Q: The target is a RelE/StbE family addiction module toxin from an unclassified Parcubacteria group organism, with this sequence: MSNFNILYSTAFSRDAKKLRKKDKKVTEIIETASEILQHNPFNGEQLKNIKKLVDVEKGDGQWRIRFGDYRIRYDVIGKDVALHSIKNRKDIYR

The starting binder is a nanobody: EVQLVESGGGLVQAGESLRLSCAASGSTGTADLMGWYRQPPGKQREGVAAIFITGKTNYAESVKGRFAISKANAKNTVYLQMNSLRPEDTAVYYCKVLLESDLYWGQGTQVTVSS

Folding the sequences together gives this model.
């Protein structure tokens, strides 16, 4: 089975660095997300923590994978999974 | 409270087999992902095998054909059958479970393979 390549945007990397300072779990969350999304970016394996978001433009993270209070937004472009943001639930407000 | 209990580690000779198990106690529902990781002496922890809720499996290249991951959904238990063991498989083996969007880790079980 072909694997997807995980790409980390500059914005994602900046947000991840900031969050890792506050919470060491963020490193494990990102590693696990990358492992899952290499094989399951469209959620064919029906994981409960992956959702395609409605009314989100392509390039803005149409998909979300959740770990506790953390959300990672991503898009799938060919064989690439582009990680756009990682946020704590509290930081997602408008 | 969810806790993971690993078992089945030990000391074996090269070429022999071991079977690890990891049970998620205190949980309800079926785990979305279960997996095995290992930390060799003096090295970083690395992925070994994973199984999705659907039963689809993934393996590290170094263990393909020798190790087999399986699960028993009713008990949220994951197994790792390790055949044709080599000294380089020596490590502390950890299970990881994604359950209700939270990640849980076991405390680890030692596997030592002597030549």
């Amino acid at each position: 089975m072909s694997n997807f390549n995980i790409l980390y945007s500059t914005a994602f990397s900046r947000d991840a660095k900031k969050l890792r300072k506050k919470d060491k779990k963020v490193t494990e969350i990102i590693e696990t997300a990358s492992e899952i999304l290499q094989h399951n970016p469209f959620n064919g394996e029906q994981l409960k923590n992956i959702k395609k978001l409605v009314d989100v433009e392509k390039g803005d993270g149409q998909w979300r994978i959740r770990f506790g209070d953390y959300r990672i937004r991503y898009d799938v472009i060919g064989k690439d999974v582009a990680l756009h943001s990682i946020k704590n639930r509290k930081d997602i407000y408008r | 409270e969810v806790q993971l209990v690993e078992s089945g580690g030990g000391l074996v000779q090269a070429g022999e087999s071991l079977r690890l198990s990891c049970a998620a106690s205190g949980s309800t529902g079926t785990a979305d992902l279960m997996g095995w990781y290992r930390q060799p002496p003096g090295k970083q922890r690395e992925g070994v095998a994973a199984i999705f809720i659907t039963g689809k499996t993934n393996y590290a290249e170094s263990v393909k054909g020798r190790f087999a991951i399986s699960k028993a959904n009713a008990k949220n238990t994951v197994y790792l059958q390790m055949n044709s063991l080599r000294p380089e498989d020596t490590a502390v083996y950890y299970c990881k479970v994604l359950l209700e969007s939270d990640l849980y880790w076991g405390q680890g079980t030692q596997v030592t393979v002597s030549s």

How does it sit on the target?

A: All structures and binding outcomes here are computed predictions, and none comes from an assay. Numbering runs sequentially along each chain, with no antibody scheme.

In the binder's CDR1, Asp32 lies against target Leu47 and Lys48, forming a salt bridge with the lysine and a hydrogen bond to its backbone. In CDR2, Phe52 spreads across target Ile36, His39, Asn40, Glu45 and Leu47, while Thr54 and Lys56 meet that same glutamate. In CDR3, Leu98 and Leu103 touch target Phe67, and Ser101 pairs backbone to backbone with target Gly68. Binder Tyr37, Arg45, Lys96 and Trp105 add polar contacts along the target helix carrying Glu28, Thr32 and Glu35.

Q: With that as the parent sequence, does mutating Leu103 to Met improve binding?

A: No, predicted binding is far worse. Leucine rests on target Ile29, Thr32 and Phe67, and methionine keeps these and also reaches Glu28. The contacts don't explain the loss, though a flexible, unbranched chain may cost more to hold in place.

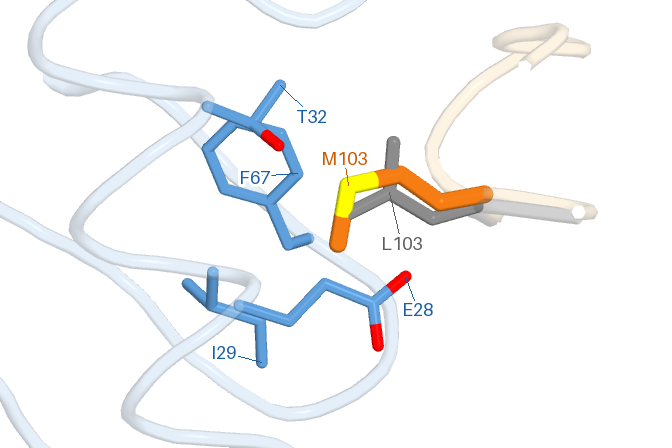
Leu103 to Met, with the old side chain in gray, the new in orange, and target Glu28, Ile29, Thr32 and Phe67 in blue. The close-ups each come from a single predicted structure, whose polar contacts are dashed; the discussion ignores those that don't recur across predictions.

Q: Is a candidate with Asn58 to Gln and Leu103 to Ala worth pursuing?

A: No, it is expected to bind far worse, and it has no reliable pose. Glutamine might disturb Asn58's hydrogen bond to target His39, and alanine offers much less to target Ile29 and Phe67. Either mutation could be responsible.

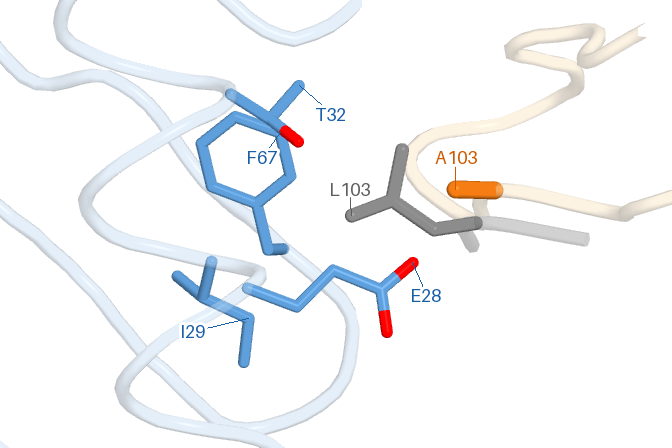
Leu103 to Ala, with target Glu28, Ile29, Thr32 and Phe67.

Q: Is the binder worse than the parent sequence after Asp32 to Phe and Phe52 to Ile?

A: Yes, far worse in the prediction, and it sits differently. Phe32 touches target Asn49 and Phe67, giving up aspartate's bonds to Lys48. Ile52 meets only target Glu35 and Ile36 in place of the ring's broad patch. With both loops altered, the cause can't be narrowed down.

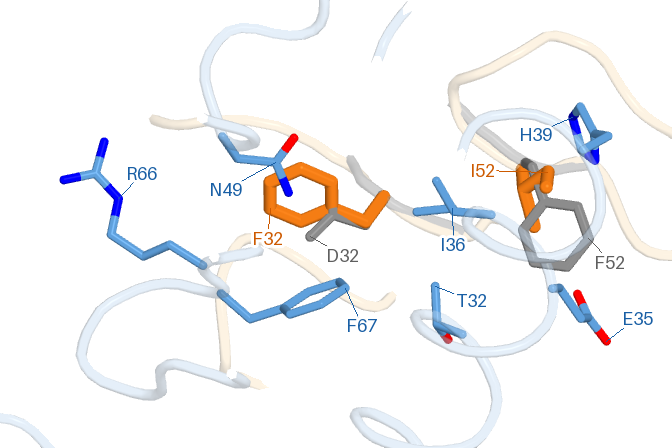
Asp32 to Phe and Phe52 to Ile, with the old binder laid onto the new pose, near target Glu35, Ile36, Asn49 and Phe67.

Q: Does Ile53 to Phe improve binding?

A: No, modelled binding falls sharply. This CDR2 isoleucine only grazes the target loop from Glu45 to Lys48, and the candidate can't be placed with confidence. A bulky ring may not fit there, or may reshape CDR2.

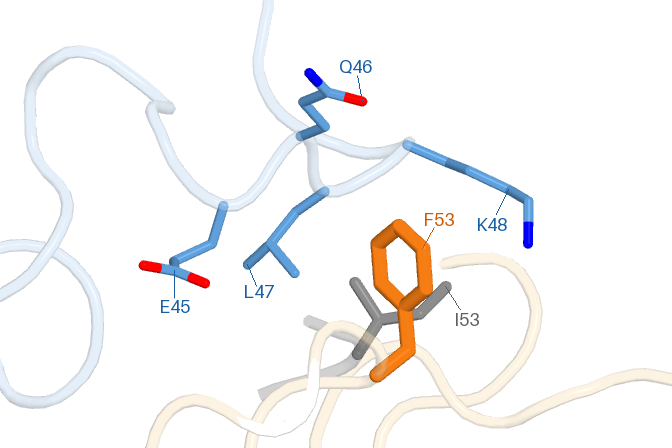
Ile53 to Phe, beside target Glu45, Gln46, Leu47 and Lys48.

Q: Is Asp32 to Leu worth pursuing?

A: No, it is predicted to bind far worse. Leucine still touches target Leu47 and Lys48 and adds Asn49, but the salt bridge and hydrogen bond to Lys48 disappear, as does binder Thr30's backbone bond to it. Extra packing, including binder Ser101 on target Phe67, apparently can't replace those polar links.

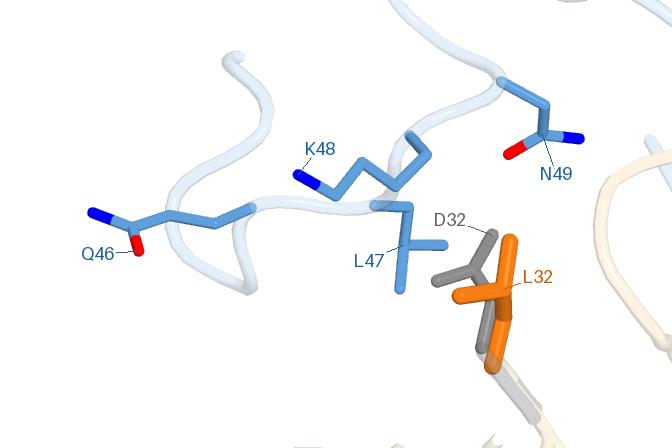
Asp32 to Leu, beside target Leu47, Lys48 and Asn49.

Q: Is the binder worse after Ser101 to Arg?

A: Yes, computed binding is much weaker, and no dependable pose emerges. Serine lies against target Arg66 while its backbone bonds to Gly68. A long, positive side chain could crowd that spot and repel the target's arginine.

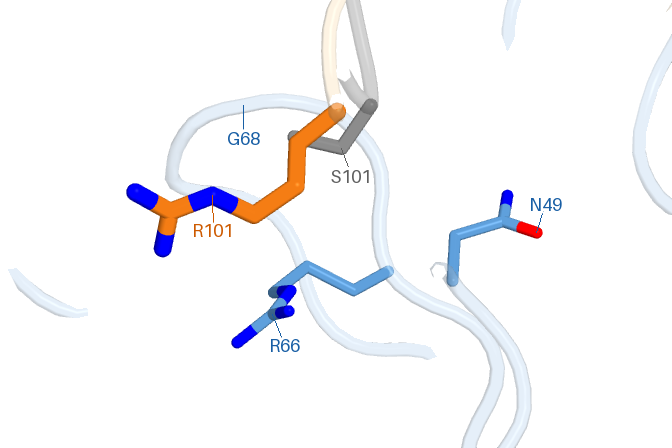
Ser101 to Arg, near target Asn49, Arg66 and Gly68.

Q: Does Lys56 to His improve binding?

A: No, it makes predicted binding worse. Histidine keeps the contact with target Glu45 and even adds a hydrogen bond, while binder Phe52 loses touch with target His39. Histidine is mostly neutral, so it probably complements the glutamate less well than lysine does.

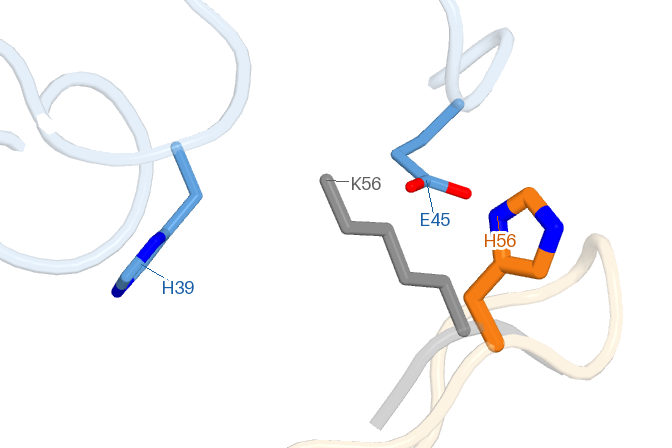
Lys56 to His, with target His39 and Glu45.

Q: Is Ser101 to Thr worth pursuing?

A: Not for binding, which is predicted to be about the same, so the parent sequence stays. Threonine preserves the contacts with target Arg66 and Gly68 and adds Asn49. That gain may be offset elsewhere, as binder Thr30, Phe52 and Leu103 lose their links to target Lys48, His39 and Ile29, respectively.

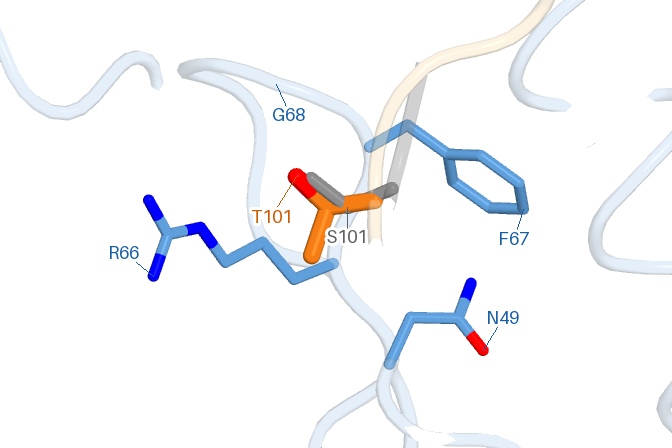
Ser101 to Thr, among target Asn49, Arg66, Phe67 and Gly68.

Q: Is the binder worse after Asp32 to Val and Phe52 to Leu?

A: Yes, it is expected to bind far worse, and its placement is uncertain. Valine can't form aspartate's salt bridge with target Lys48, and leucine lacks the flat ring that spans target Ile36, His39 and Leu47. This candidate doesn't separate their effects.

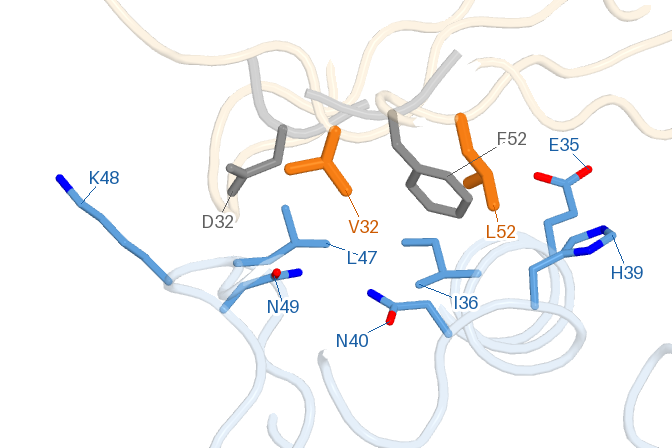
Asp32 to Val and Phe52 to Leu, near target Ile36, His39, Leu47 and Lys48.

Q: Does Leu103 to Ile improve binding?

A: Yes, predicted binding improves, and this becomes the parent sequence. Isoleucine retains target Ile29, Thr32 and Phe67 and adds Glu28. Methionine reaches the same residues and fares far worse, so shape is the likelier explanation: a stiffer side chain, branched near the backbone, may fit this largely nonpolar patch more snugly.

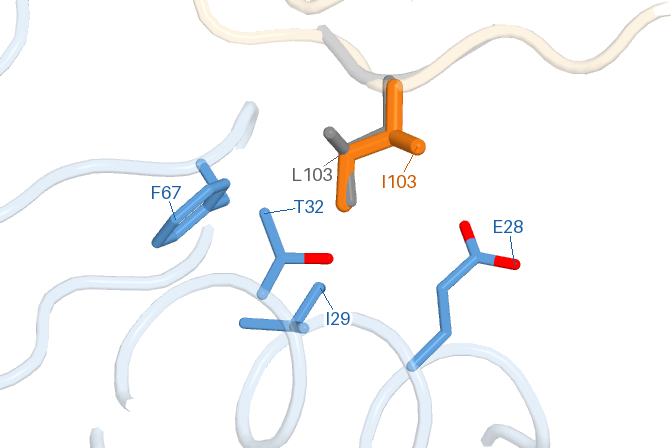
Leu103 to Ile, with target Glu28, Ile29, Thr32 and Phe67.

Q: On that new parent sequence, is Lys56 to Val worth pursuing?

A: No, modelled binding is worse. Valine touches target Glu45 as lysine does, but carries no charge. Together with the histidine result, this suggests that a positive charge matters here.

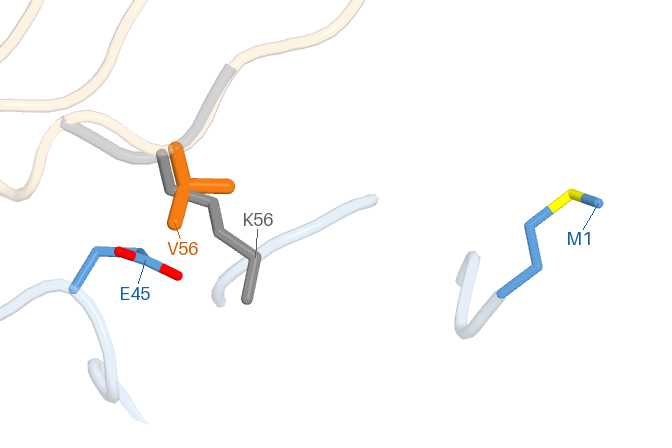
Lys56 to Val, with target Met1 and Glu45.

Q: Is the binder worse after Ile53 to Val?

A: Yes, far worse by prediction. Isoleucine brushes the target from Glu45 to Lys48, whereas valine brushes only Glu45. Such faint contacts hardly explain so large a drop. Since phenylalanine also fares badly, the position may need a closely matched size to support CDR2.

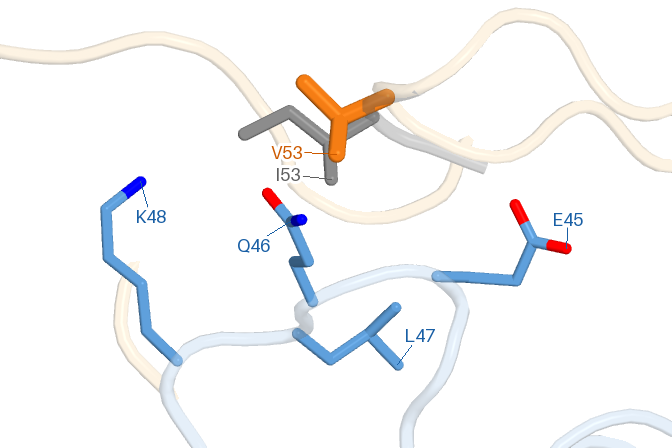
Ile53 to Val, beside target Glu45, Gln46, Leu47 and Lys48.

Q: Does combining Thr28 to Asp with Thr57 to Ala improve binding?

A: Yes, the candidate is predicted to bind better, and both mutations join Ile103 in the parent sequence. Neither position, in CDR1 and CDR2 respectively, holds a steady target contact before or after. Binder Phe52 regains the contact with target Ile36 seen in the starting design. The effect may be indirect, through loop shape, and neither mutation can be credited alone.

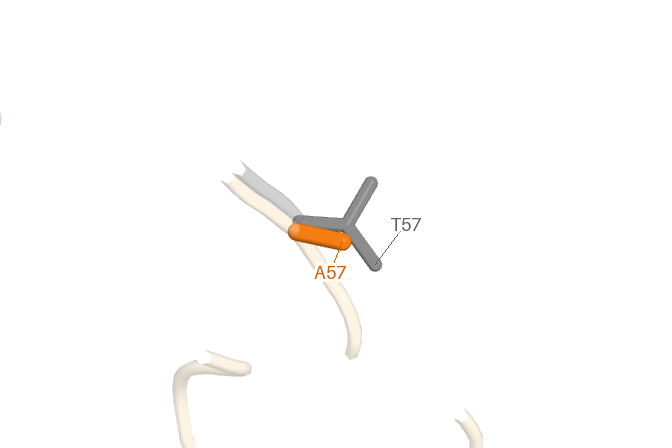
Thr57 to Ala, with no target residue near enough to draw.

Q: Is Phe52 to Leu worth pursuing as a single mutation?

A: No, computed binding is far worse. Leucine holds on to target Glu45 and Leu47 but loses Ile36, His39 and Asn40. Binder Ile53 settles against target Leu47, apparently without compensating. The ring seems necessary to bridge the target's helix and neighbouring loop.

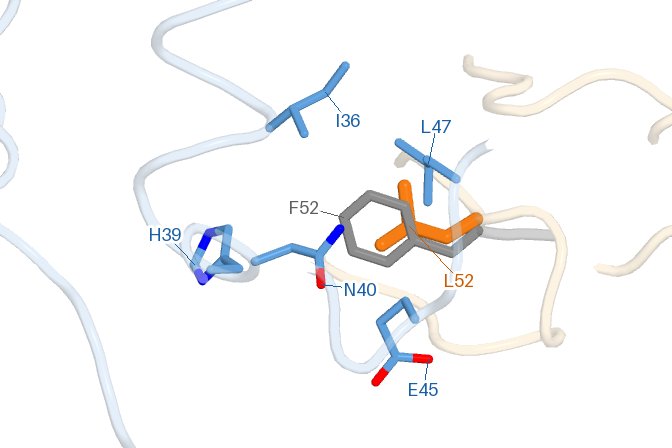
Phe52 to Leu, among target Ile36, His39, Asn40, Glu45 and Leu47.

Q: Is the binder worse after Asp32 to Gly and Ile103 to Thr?

A: Yes, it is predicted to bind worse. Glycine loses target Lys48 and only skims Leu47, while threonine keeps Phe67 but leaves Glu28, Ile29 and Thr32. Binder Leu98 shifts from target Phe67 to Leu47, and binder Phe52 loses target Ile36 and His39. Both smaller side chains plausibly loosen the interface, in unknown shares.

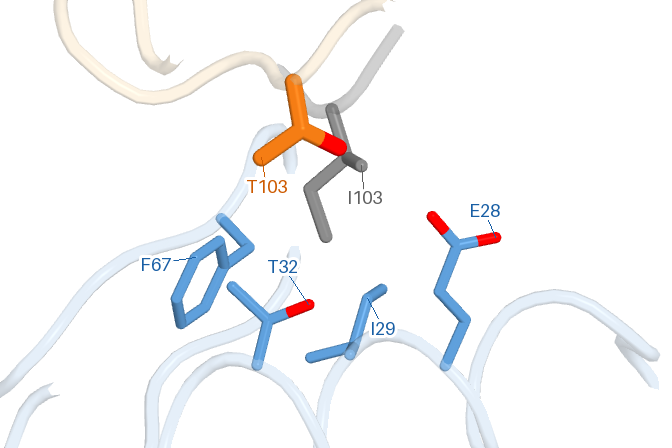
Ile103 to Thr, with target Glu28, Ile29, Thr32 and Phe67.

Q: Does Leu98 to Ala improve binding?

A: No, expected binding is far worse, with no trustworthy pose. Leucine rests against target Phe67, and alanine is probably too short to maintain that hydrophobic contact.

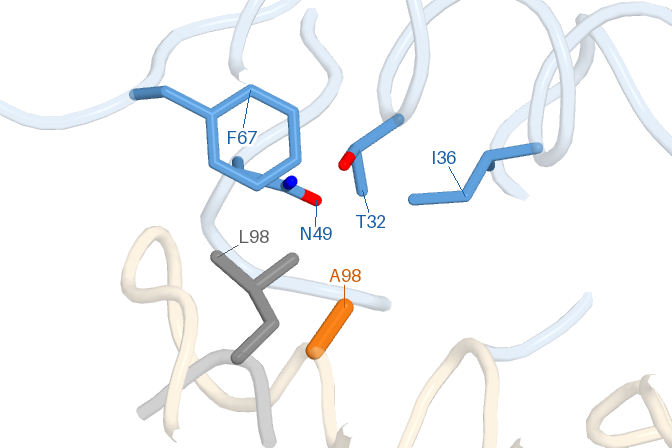
Leu98 to Ala, near target Thr32, Ile36, Asn49 and Phe67.

Q: Is Phe52 to Asn worth pursuing?

A: No, predicted binding drops steeply, and the pose is too uncertain to show new contacts. A small polar amide is probably a poor substitute for a ring lying across target Ile36, His39 and Leu47.

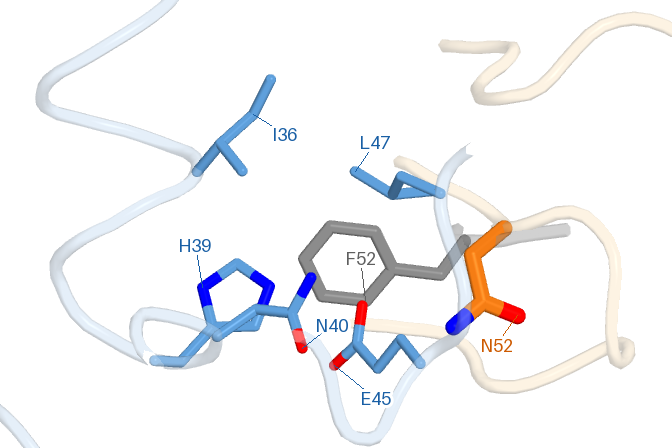
Phe52 to Asn, among target Ile36, His39, Asn40, Glu45 and Leu47.

Q: Is the binder worse after Asp32 to His and Thr54 to Tyr?

A: Yes, modelled binding is far worse. Histidine stays against target Leu47 and Lys48 but loses the hydrogen bond to the lysine's backbone. Tyrosine trades threonine's hydrogen bond and packing with target Glu45 for contact with Gln46. Binder Lys56 also loses a salt bridge to target Glu45 and bonds to the backbone of His39. New packing by binder Glu100 and Ser101 seems not to offset the disrupted polar network, though neither mutation is isolated.

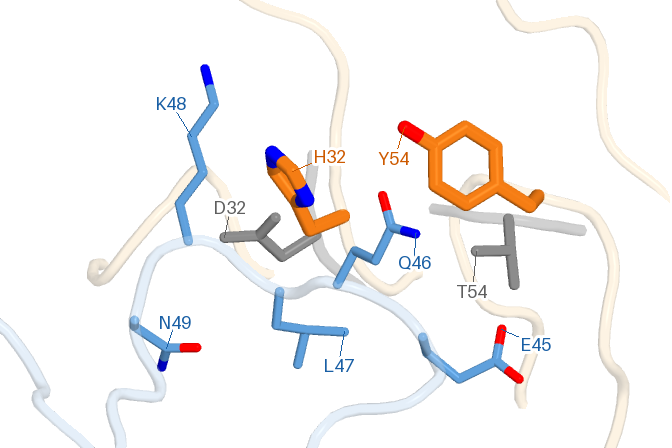
Asp32 to His and Thr54 to Tyr, along target Glu45 to Asn49.

Q: Which design comes out best overall?

A: The one carrying Thr28 to Asp, Thr57 to Ala and Leu103 to Ile. It has a confidently modelled interface and is predicted to bind far better than the start. Its sequence is: EVQLVESGGGLVQAGESLRLSCAASGSDGTADLMGWYRQPPGKQREGVAAIFITGKANYAESVKGRFAISKANAKNTVYLQMNSLRPEDTAVYYCKVLLESDIYWGQGTQVTVSS

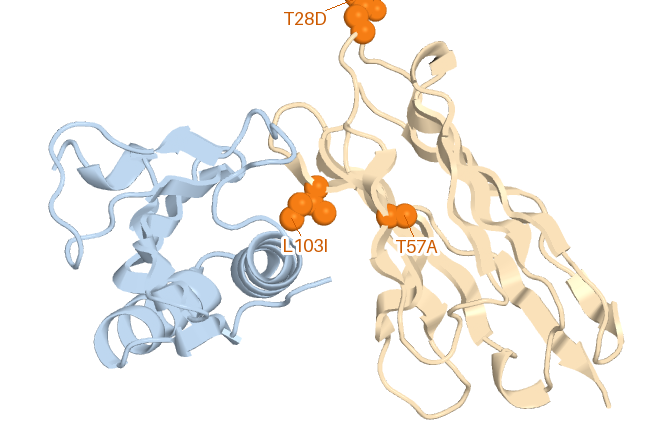
The whole final complex, with the target in pale blue, the binder in pale orange, and binder Asp28, Ala57 and Ile103 as orange spheres.

Q: What does this target want from a binder?

A: The predictions favor closely fitted hydrophobic side chains: an aromatic Phe52 across target Ile36, His39 and Leu47, Leu98 on target Phe67, and Ile103 between that phenylalanine and the helix. Around them, they favor matched polar partners, with Asp32 at target Lys48, and Thr54 and a positive Lys56 at target Glu45. Binder Tyr37, Lys96 and Trp105 keep polar bonds to the helix, though no mutation tests them.

They also favor a small serine or threonine at binder position 101, isoleucine at 53, and Asp28 with Ala57 as a pair. They argue against shrinking the hydrophobic anchors, putting methionine at 103, removing the charge at 32 or 56, or placing arginine beside target Arg66. Touching more of the target is not enough, since shape and charge appear to matter more.